Engineer: What surface does this antibody Fv cover on its target, the tryptophan RNA-binding attenuation protein from Bacillales?

The target sequence is: MLADPVERAHQKRKVRKVSVTISTDDLELPCPHCNGEKYVILNEEKAACPKCDGRGVILTALGQTLLHFIKKHS

The starting heavy chain (HC) and light chain (LC) are: VH: QVQLVQSGAEVKKPGASVKVSCKAFGYTFTDYNMHWVRQAPGQGLEWVGWINTSDGYTNYAQKFQGRVTMTRDTSISTAYMELSRLRSDDTAVYYCAREEIYFNQFDIWGQGTMVTVSS VL: DIQMTQSPSSVSASVGDRVTIACRASESIDGILNWYQQRPGKAPQLLIYAASLLESGVPSRFSGSGSGTDFTLTINSLQPEDFATYYCQQLFSSSATFGGGTKLEIK

Analyst: It covers one face of a helix, several hydrophobic strand residues, and loops bearing prolines and charged side chains. Every structure and outcome here is a computed prediction, not a measurement. Numbering runs sequentially along each chain, and binder residues carry HC or LC.

Engineer: Does LC Asp30Gly make this a better binder in the predictions?

Analyst: No, a worse one, so the starting design remains the incumbent, our best so far. In CDR-L1, the aspartate rests against target Leu29, whereas glycine only grazes Leu29, Thr60 and Ala61. Farther off, HC Asn33 loses its hydrogen bond to the target's Pro50 backbone, and HC packing against target Lys51 and Leu42 drops away, suggesting a wider shift in fit.

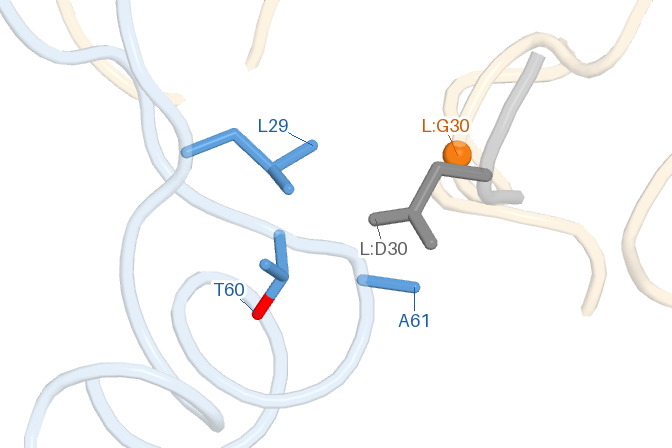
LC Asp30Gly is shown with the old side chain gray, the new residue orange, and target Leu29, Thr60 and Ala61 blue. These views use one predicted model apiece and draw its polar contacts as dashes; some don't hold up in repeat predictions, and the text doesn't count them.

Engineer: True or false: relative to the incumbent, LC Asp30Leu is predicted to favor binding.

Analyst: False; it is expected to disfavor binding strongly. Leucine might seem a natural partner for target Leu29, which the aspartate touches, but the mutant cannot be placed reliably on the target. That leaves no contacts to explain the drop.

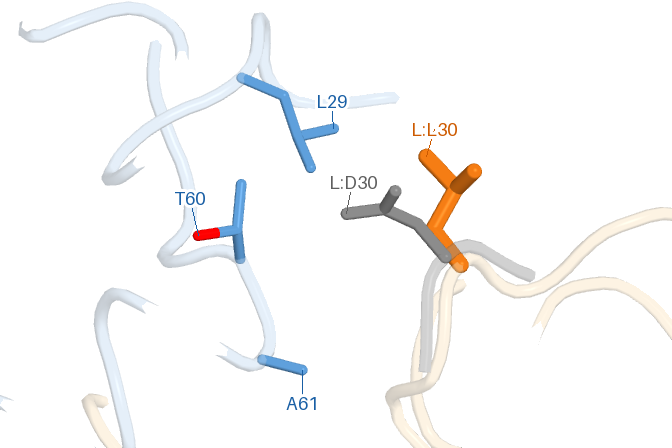
LC Asp30Leu is shown with target Leu29, Thr60 and Ala61.

Engineer: How does LC Asp30Leu with LC Phe92Tyr compare with the incumbent in predicted affinity?

Analyst: It falls far short, and its position on the target is uncertain. LC Phe92, in CDR-L3, normally lies against target Leu29, Pro32 and Ile58, a nonpolar patch that may not suit a hydroxyl. But LC Asp30Leu does very badly alone, so the tyrosine cannot be singled out.

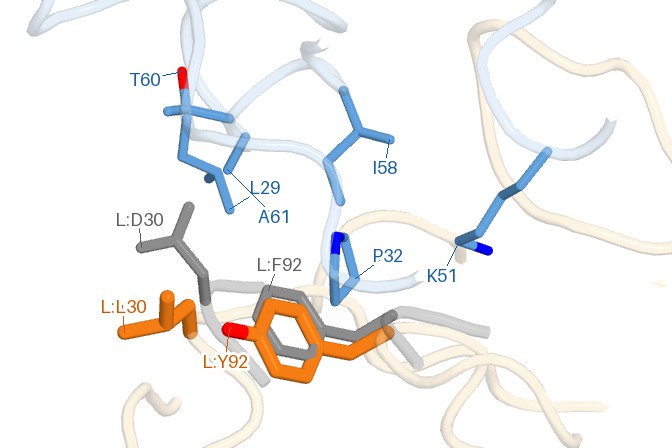
LC Asp30Leu and LC Phe92Tyr are shown with target Leu29, Pro32, Lys51, Ile58, Thr60 and Ala61.

Engineer: Does LC Gly31Tyr with LC Ser93Glu make a better predicted binder?

Analyst: No, a much worse one. In the incumbent, LC Gly31 in CDR-L1 brushes target Ala61, and the backbone of LC Ser93 in CDR-L3 hydrogen-bonds to target Lys51. Added bulk or charge could disturb these loops, but the mutant has no dependable bound structure to show how.

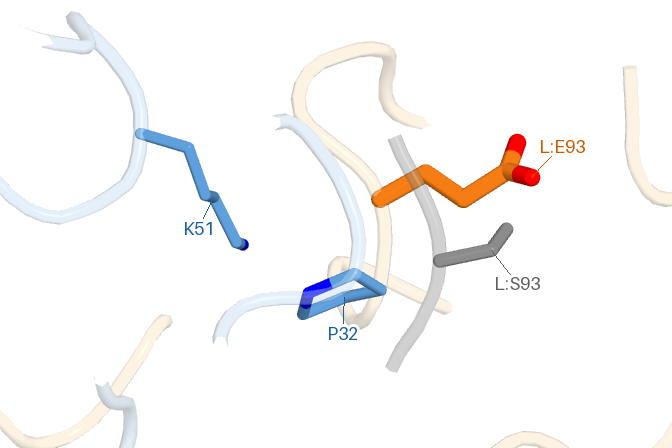
LC Ser93Glu is shown with target Pro32 and Lys51.

Engineer: True or false: HC Asn52Ile with LC Leu91Val is expected to favor binding.

Analyst: False; predicted binding weakens. The CDR-H2 asparagine sits against target Pro50, and the CDR-L3 leucine's backbone hydrogen-bonds to target Lys51. Both replacements branch close to the backbone, which can alter loop shape, though the mutant's placement is too uncertain to blame either.

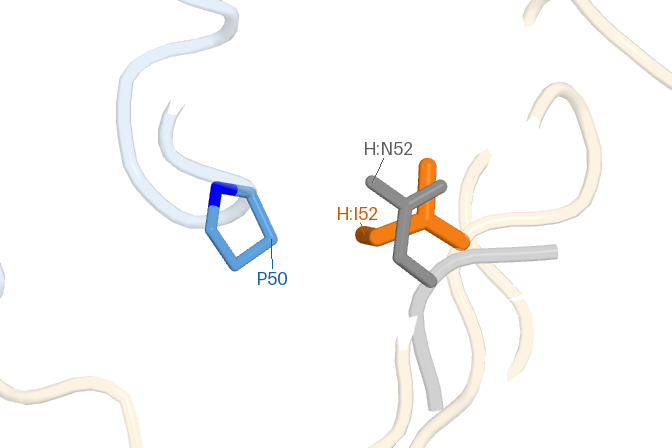
HC Asn52Ile is shown with target Pro50.

Engineer: I would like to know how HC Trp50Phe compares with the incumbent in modelled affinity.

Analyst: It outperforms the incumbent and takes its place. The CDR-H2 tryptophan contacts target Pro50 and Lys51, while phenylalanine keeps only Pro50. Aromatic rings stack well on proline, and the smaller ring may fit this loop more comfortably, although the contacts alone do not explain the gain.

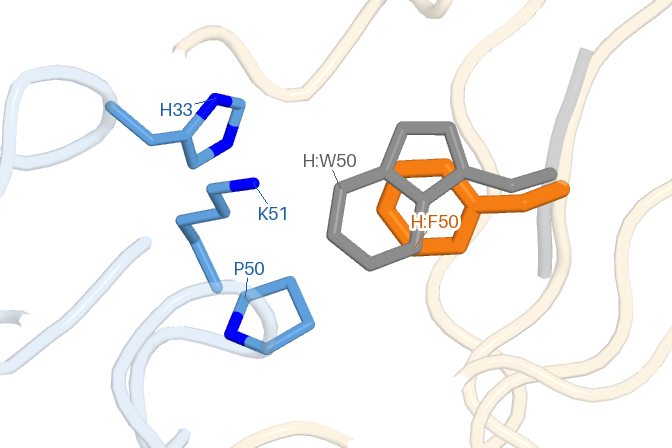
HC Trp50Phe is shown with target His33, Pro50 and Lys51.

Engineer: Does adding LC Ala50Leu make a better binder, as modelled?

Analyst: No, a worse one. The CDR-L2 alanine nestles against Ala61 and Gln64 on the target helix, and leucine retains only Gln64. Hydrogen bonds appear elsewhere, but HC Phe103 loses target Lys71, LC Leu53 loses target Thr65, and HC Tyr57 loses target Leu42. The larger side chain may push the helix away.

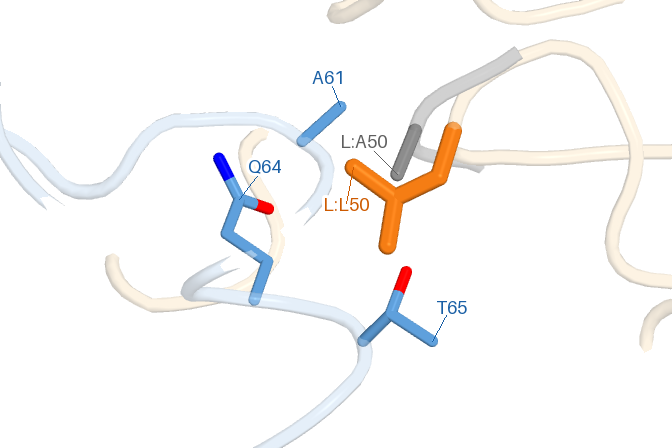
LC Ala50Leu is shown with target Ala61, Gln64 and Thr65.

Engineer: True or false: LC Tyr49Phe is predicted to favor binding relative to the incumbent.

Analyst: True, and it is carried forward. This framework tyrosine hydrogen-bonds to target His68. Without the hydroxyl, the ring lies against that histidine instead. A hydroxyl must shed water to bond at an interface, so plain aromatic packing may be the better bargain here.

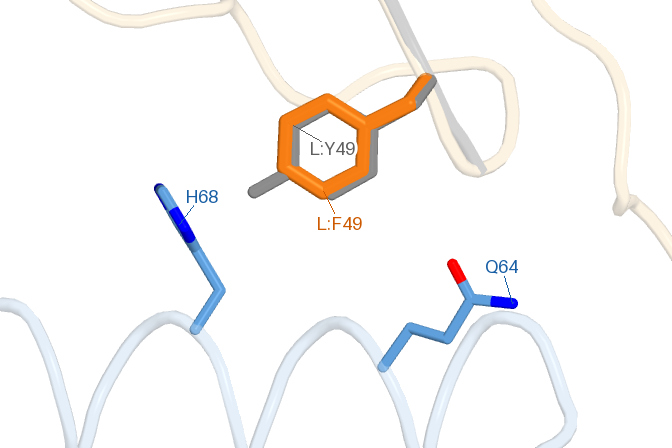
LC Tyr49Phe is shown with target Gln64 and His68.

Engineer: How does HC Tyr57Phe with LC Ala50Ser compare in predicted affinity?

Analyst: It falls short of the incumbent. The CDR-H2 ring still covers target Val40, Leu42 and Pro50, but its hydrogen bond to target His33 is gone. The serine keeps alanine's packing against target Gln64 and hydrogen-bonds to both Gln64 and the Ala61 backbone. More hydrogen bonds form elsewhere, while HC Asp55 leaves target Leu42. The lost bond may matter more than the new ones, but neither substitution is isolated.

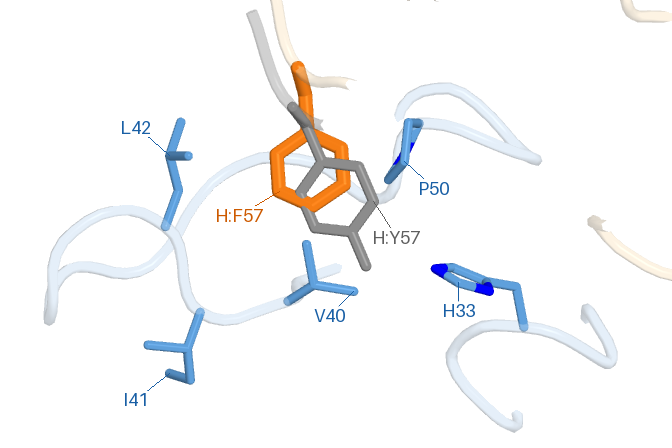
HC Tyr57Phe is shown with target His33, Val40, Ile41, Leu42 and Pro50.

Engineer: Does HC Asn104Trp make a better predicted binder?

Analyst: No, a far worse one. The CDR-H3 asparagine hydrogen-bonds to target Gln64. Tryptophan instead bonds to the target's Lys51 backbone and presses against Lys51, Ile58, Leu59 and Gln64. Meanwhile LC Ala50 loses target Ala61, and LC Ser93 loses its backbone bond to target Lys51. The big ring seems to gain contacts at its neighbours' expense.

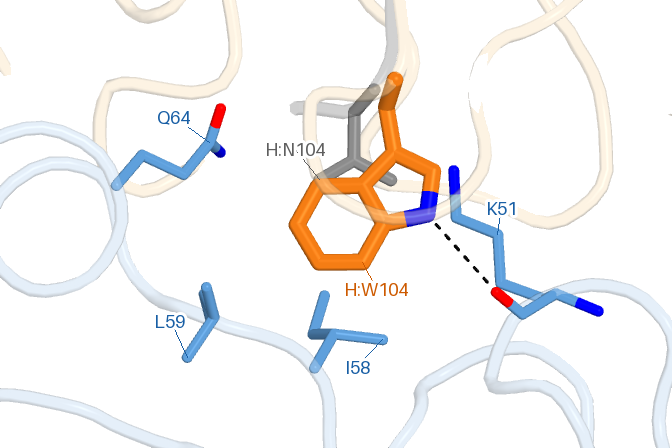
HC Asn104Trp is shown with target Lys51, Ile58, Leu59 and Gln64.

Engineer: True or false: HC Asn104Leu with LC Asp30Tyr is expected to favor binding.

Analyst: False; predicted binding is about the same, and the incumbent stays. Leucine trades the bond to target Gln64 for nonpolar contact with Ile58. Tyrosine keeps target Leu29 and adds a backbone-to-backbone hydrogen bond with Ala61, while HC Asn59 gains contact with target His33. Both substitutions could be neutral, or their effects could cancel.

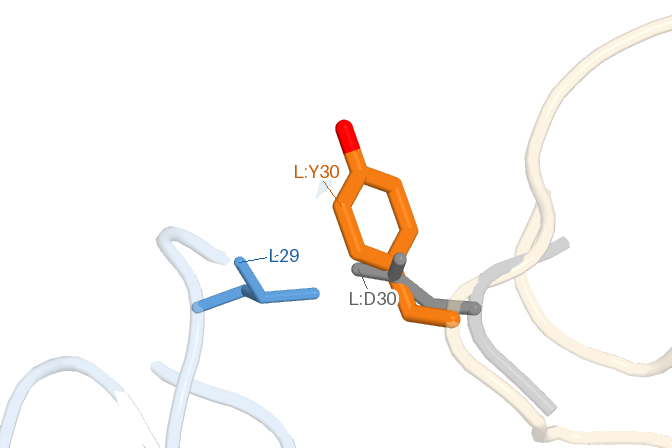
LC Asp30Tyr is shown with target Leu29.

Engineer: How does LC Leu91Ile with LC Phe92Arg compare with the incumbent in computed affinity?

Analyst: It falls short. Isoleucine preserves the backbone bond to target Lys51, but arginine only skims the Leu29, Pro32 and Ile58 patch that phenylalanine covers. LC Asp30 gains a backbone bond to target Ala61, and HC Asn104 loses its bond to target Gln64. A charge on that greasy patch is a plausible cause, though isoleucine may contribute.

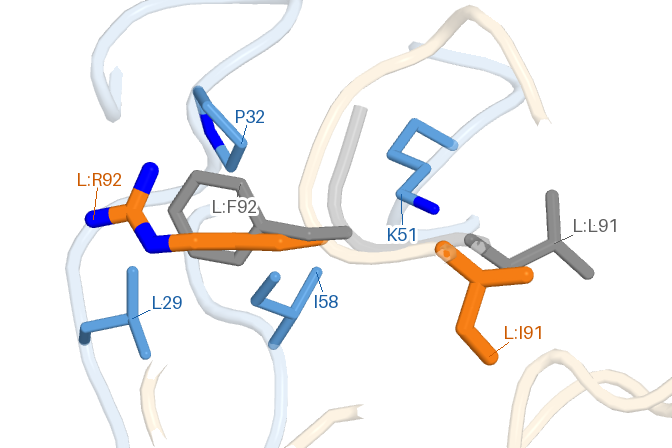
LC Leu91Ile and LC Phe92Arg are shown with target Leu29, Pro32, Lys51 and Ile58.

Engineer: Does HC Asp55Ser with HC Ile101Lys make a better binder in the predictions?

Analyst: Yes, it does, and this mutant becomes the incumbent. In CDR-H3, isoleucine sets a nonpolar side chain against target Asp53, whereas lysine forms a salt bridge with it. In CDR-H2, serine hardly reaches target Leu42, which the aspartate leans on. Pairing opposite charges probably helps, as may removing a charge from beside a leucine, but the credit belongs to the pair.

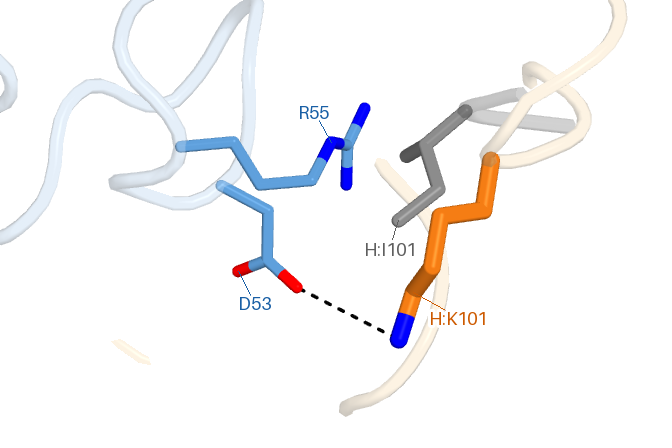
HC Ile101Lys is shown with target Asp53 and Arg55.

Engineer: True or false: relative to that incumbent, LC Gly31Ser is predicted to favor binding.

Analyst: False; it is expected to disfavor binding. Either residue makes only glancing contact with target Ala61, so the local picture explains little. Elsewhere HC Asn52 gains hydrogen bonds and LC Ile32 reaches target Ile58, but HC Tyr57 lets go of target His33 and HC Asn104 loses its bond to target Gln64. Glycine may allow a loop shape that keeps those partners aligned.

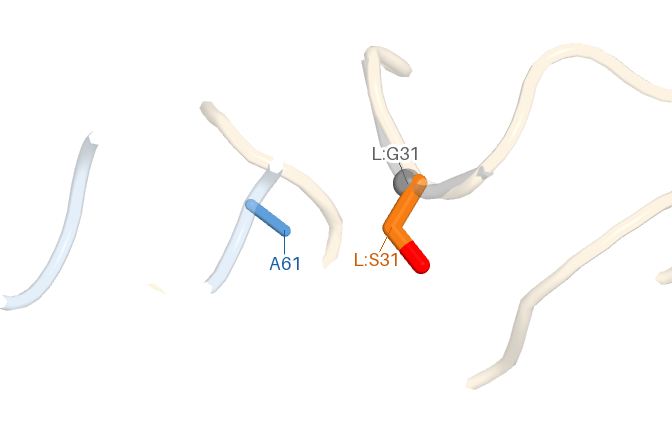
LC Gly31Ser is shown with target Ala61.

Engineer: How does HC Asn104Trp compare in predicted affinity when placed in the current incumbent?

Analyst: It falls short here too. The bond to target Gln64 gives way to packing against Lys51, Ile58 and Leu59, and HC Glu99 loses its salt bridge to target Lys51. In both backgrounds tryptophan costs that lysine a partner, which suggests crowding.

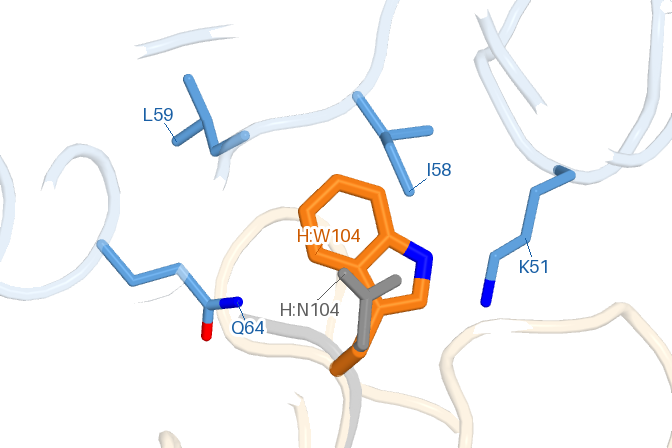
HC Asn104Trp is shown alongside target Lys51, Ile58, Leu59 and Gln64.

Engineer: Which design comes out best overall?

Analyst: The one carrying HC Trp50Phe, HC Asp55Ser, HC Ile101Lys and LC Tyr49Phe. It is predicted to bind far better than the start, and its interface is modelled with confidence.

Its sequences are: VH: QVQLVQSGAEVKKPGASVKVSCKAFGYTFTDYNMHWVRQAPGQGLEWVGFINTSSGYTNYAQKFQGRVTMTRDTSISTAYMELSRLRSDDTAVYYCAREEKYFNQFDIWGQGTMVTVSS VL: DIQMTQSPSSVSASVGDRVTIACRASESIDGILNWYQQRPGKAPQLLIFAASLLESGVPSRFSGSGSGTDFTLTINSLQPEDFATYYCQQLFSSSATFGGGTKLEIK

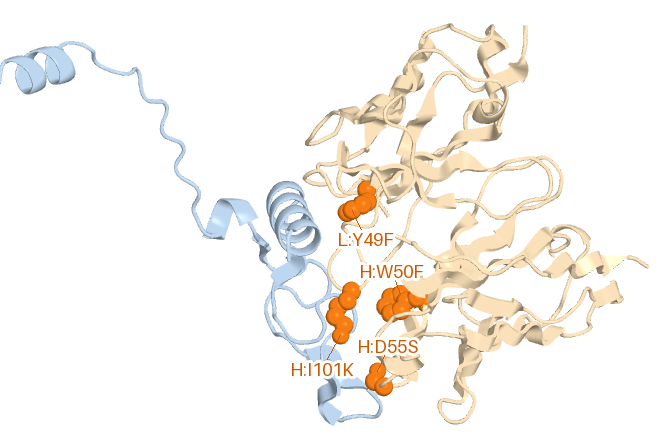
The whole final complex is shown with the target pale blue, the binder pale orange, and side chains that differ from the start as orange spheres.

Engineer: What does this target want from a binder?

Analyst: The predictions favor complementary charges at its loop, with HC Glu99 facing target Lys51 and HC Lys101 facing target Asp53. The backbones of LC Leu91 and LC Ser93 also hold that target lysine. Aromatic rings supply much of the packing: HC Phe50 on target Pro50, LC Phe92 on target Leu29, Pro32 and Ile58, LC Phe49 on target His68, and HC Tyr102 and HC Phe103 along the helix. Hydroxyls need judging site by site, since LC position 49 does better without one, while the best design keeps HC Tyr57 bonded to target His33.

They also favor keeping LC Gly31 and LC Ala50 small, and a modest side chain at HC position 104, such as asparagine bonded to target Gln64. They argue against tryptophan there, against glycine or leucine at LC position 30 and, less certainly, against a charge at LC position 92. Above all, they discourage adding contacts that displace the ones already in place.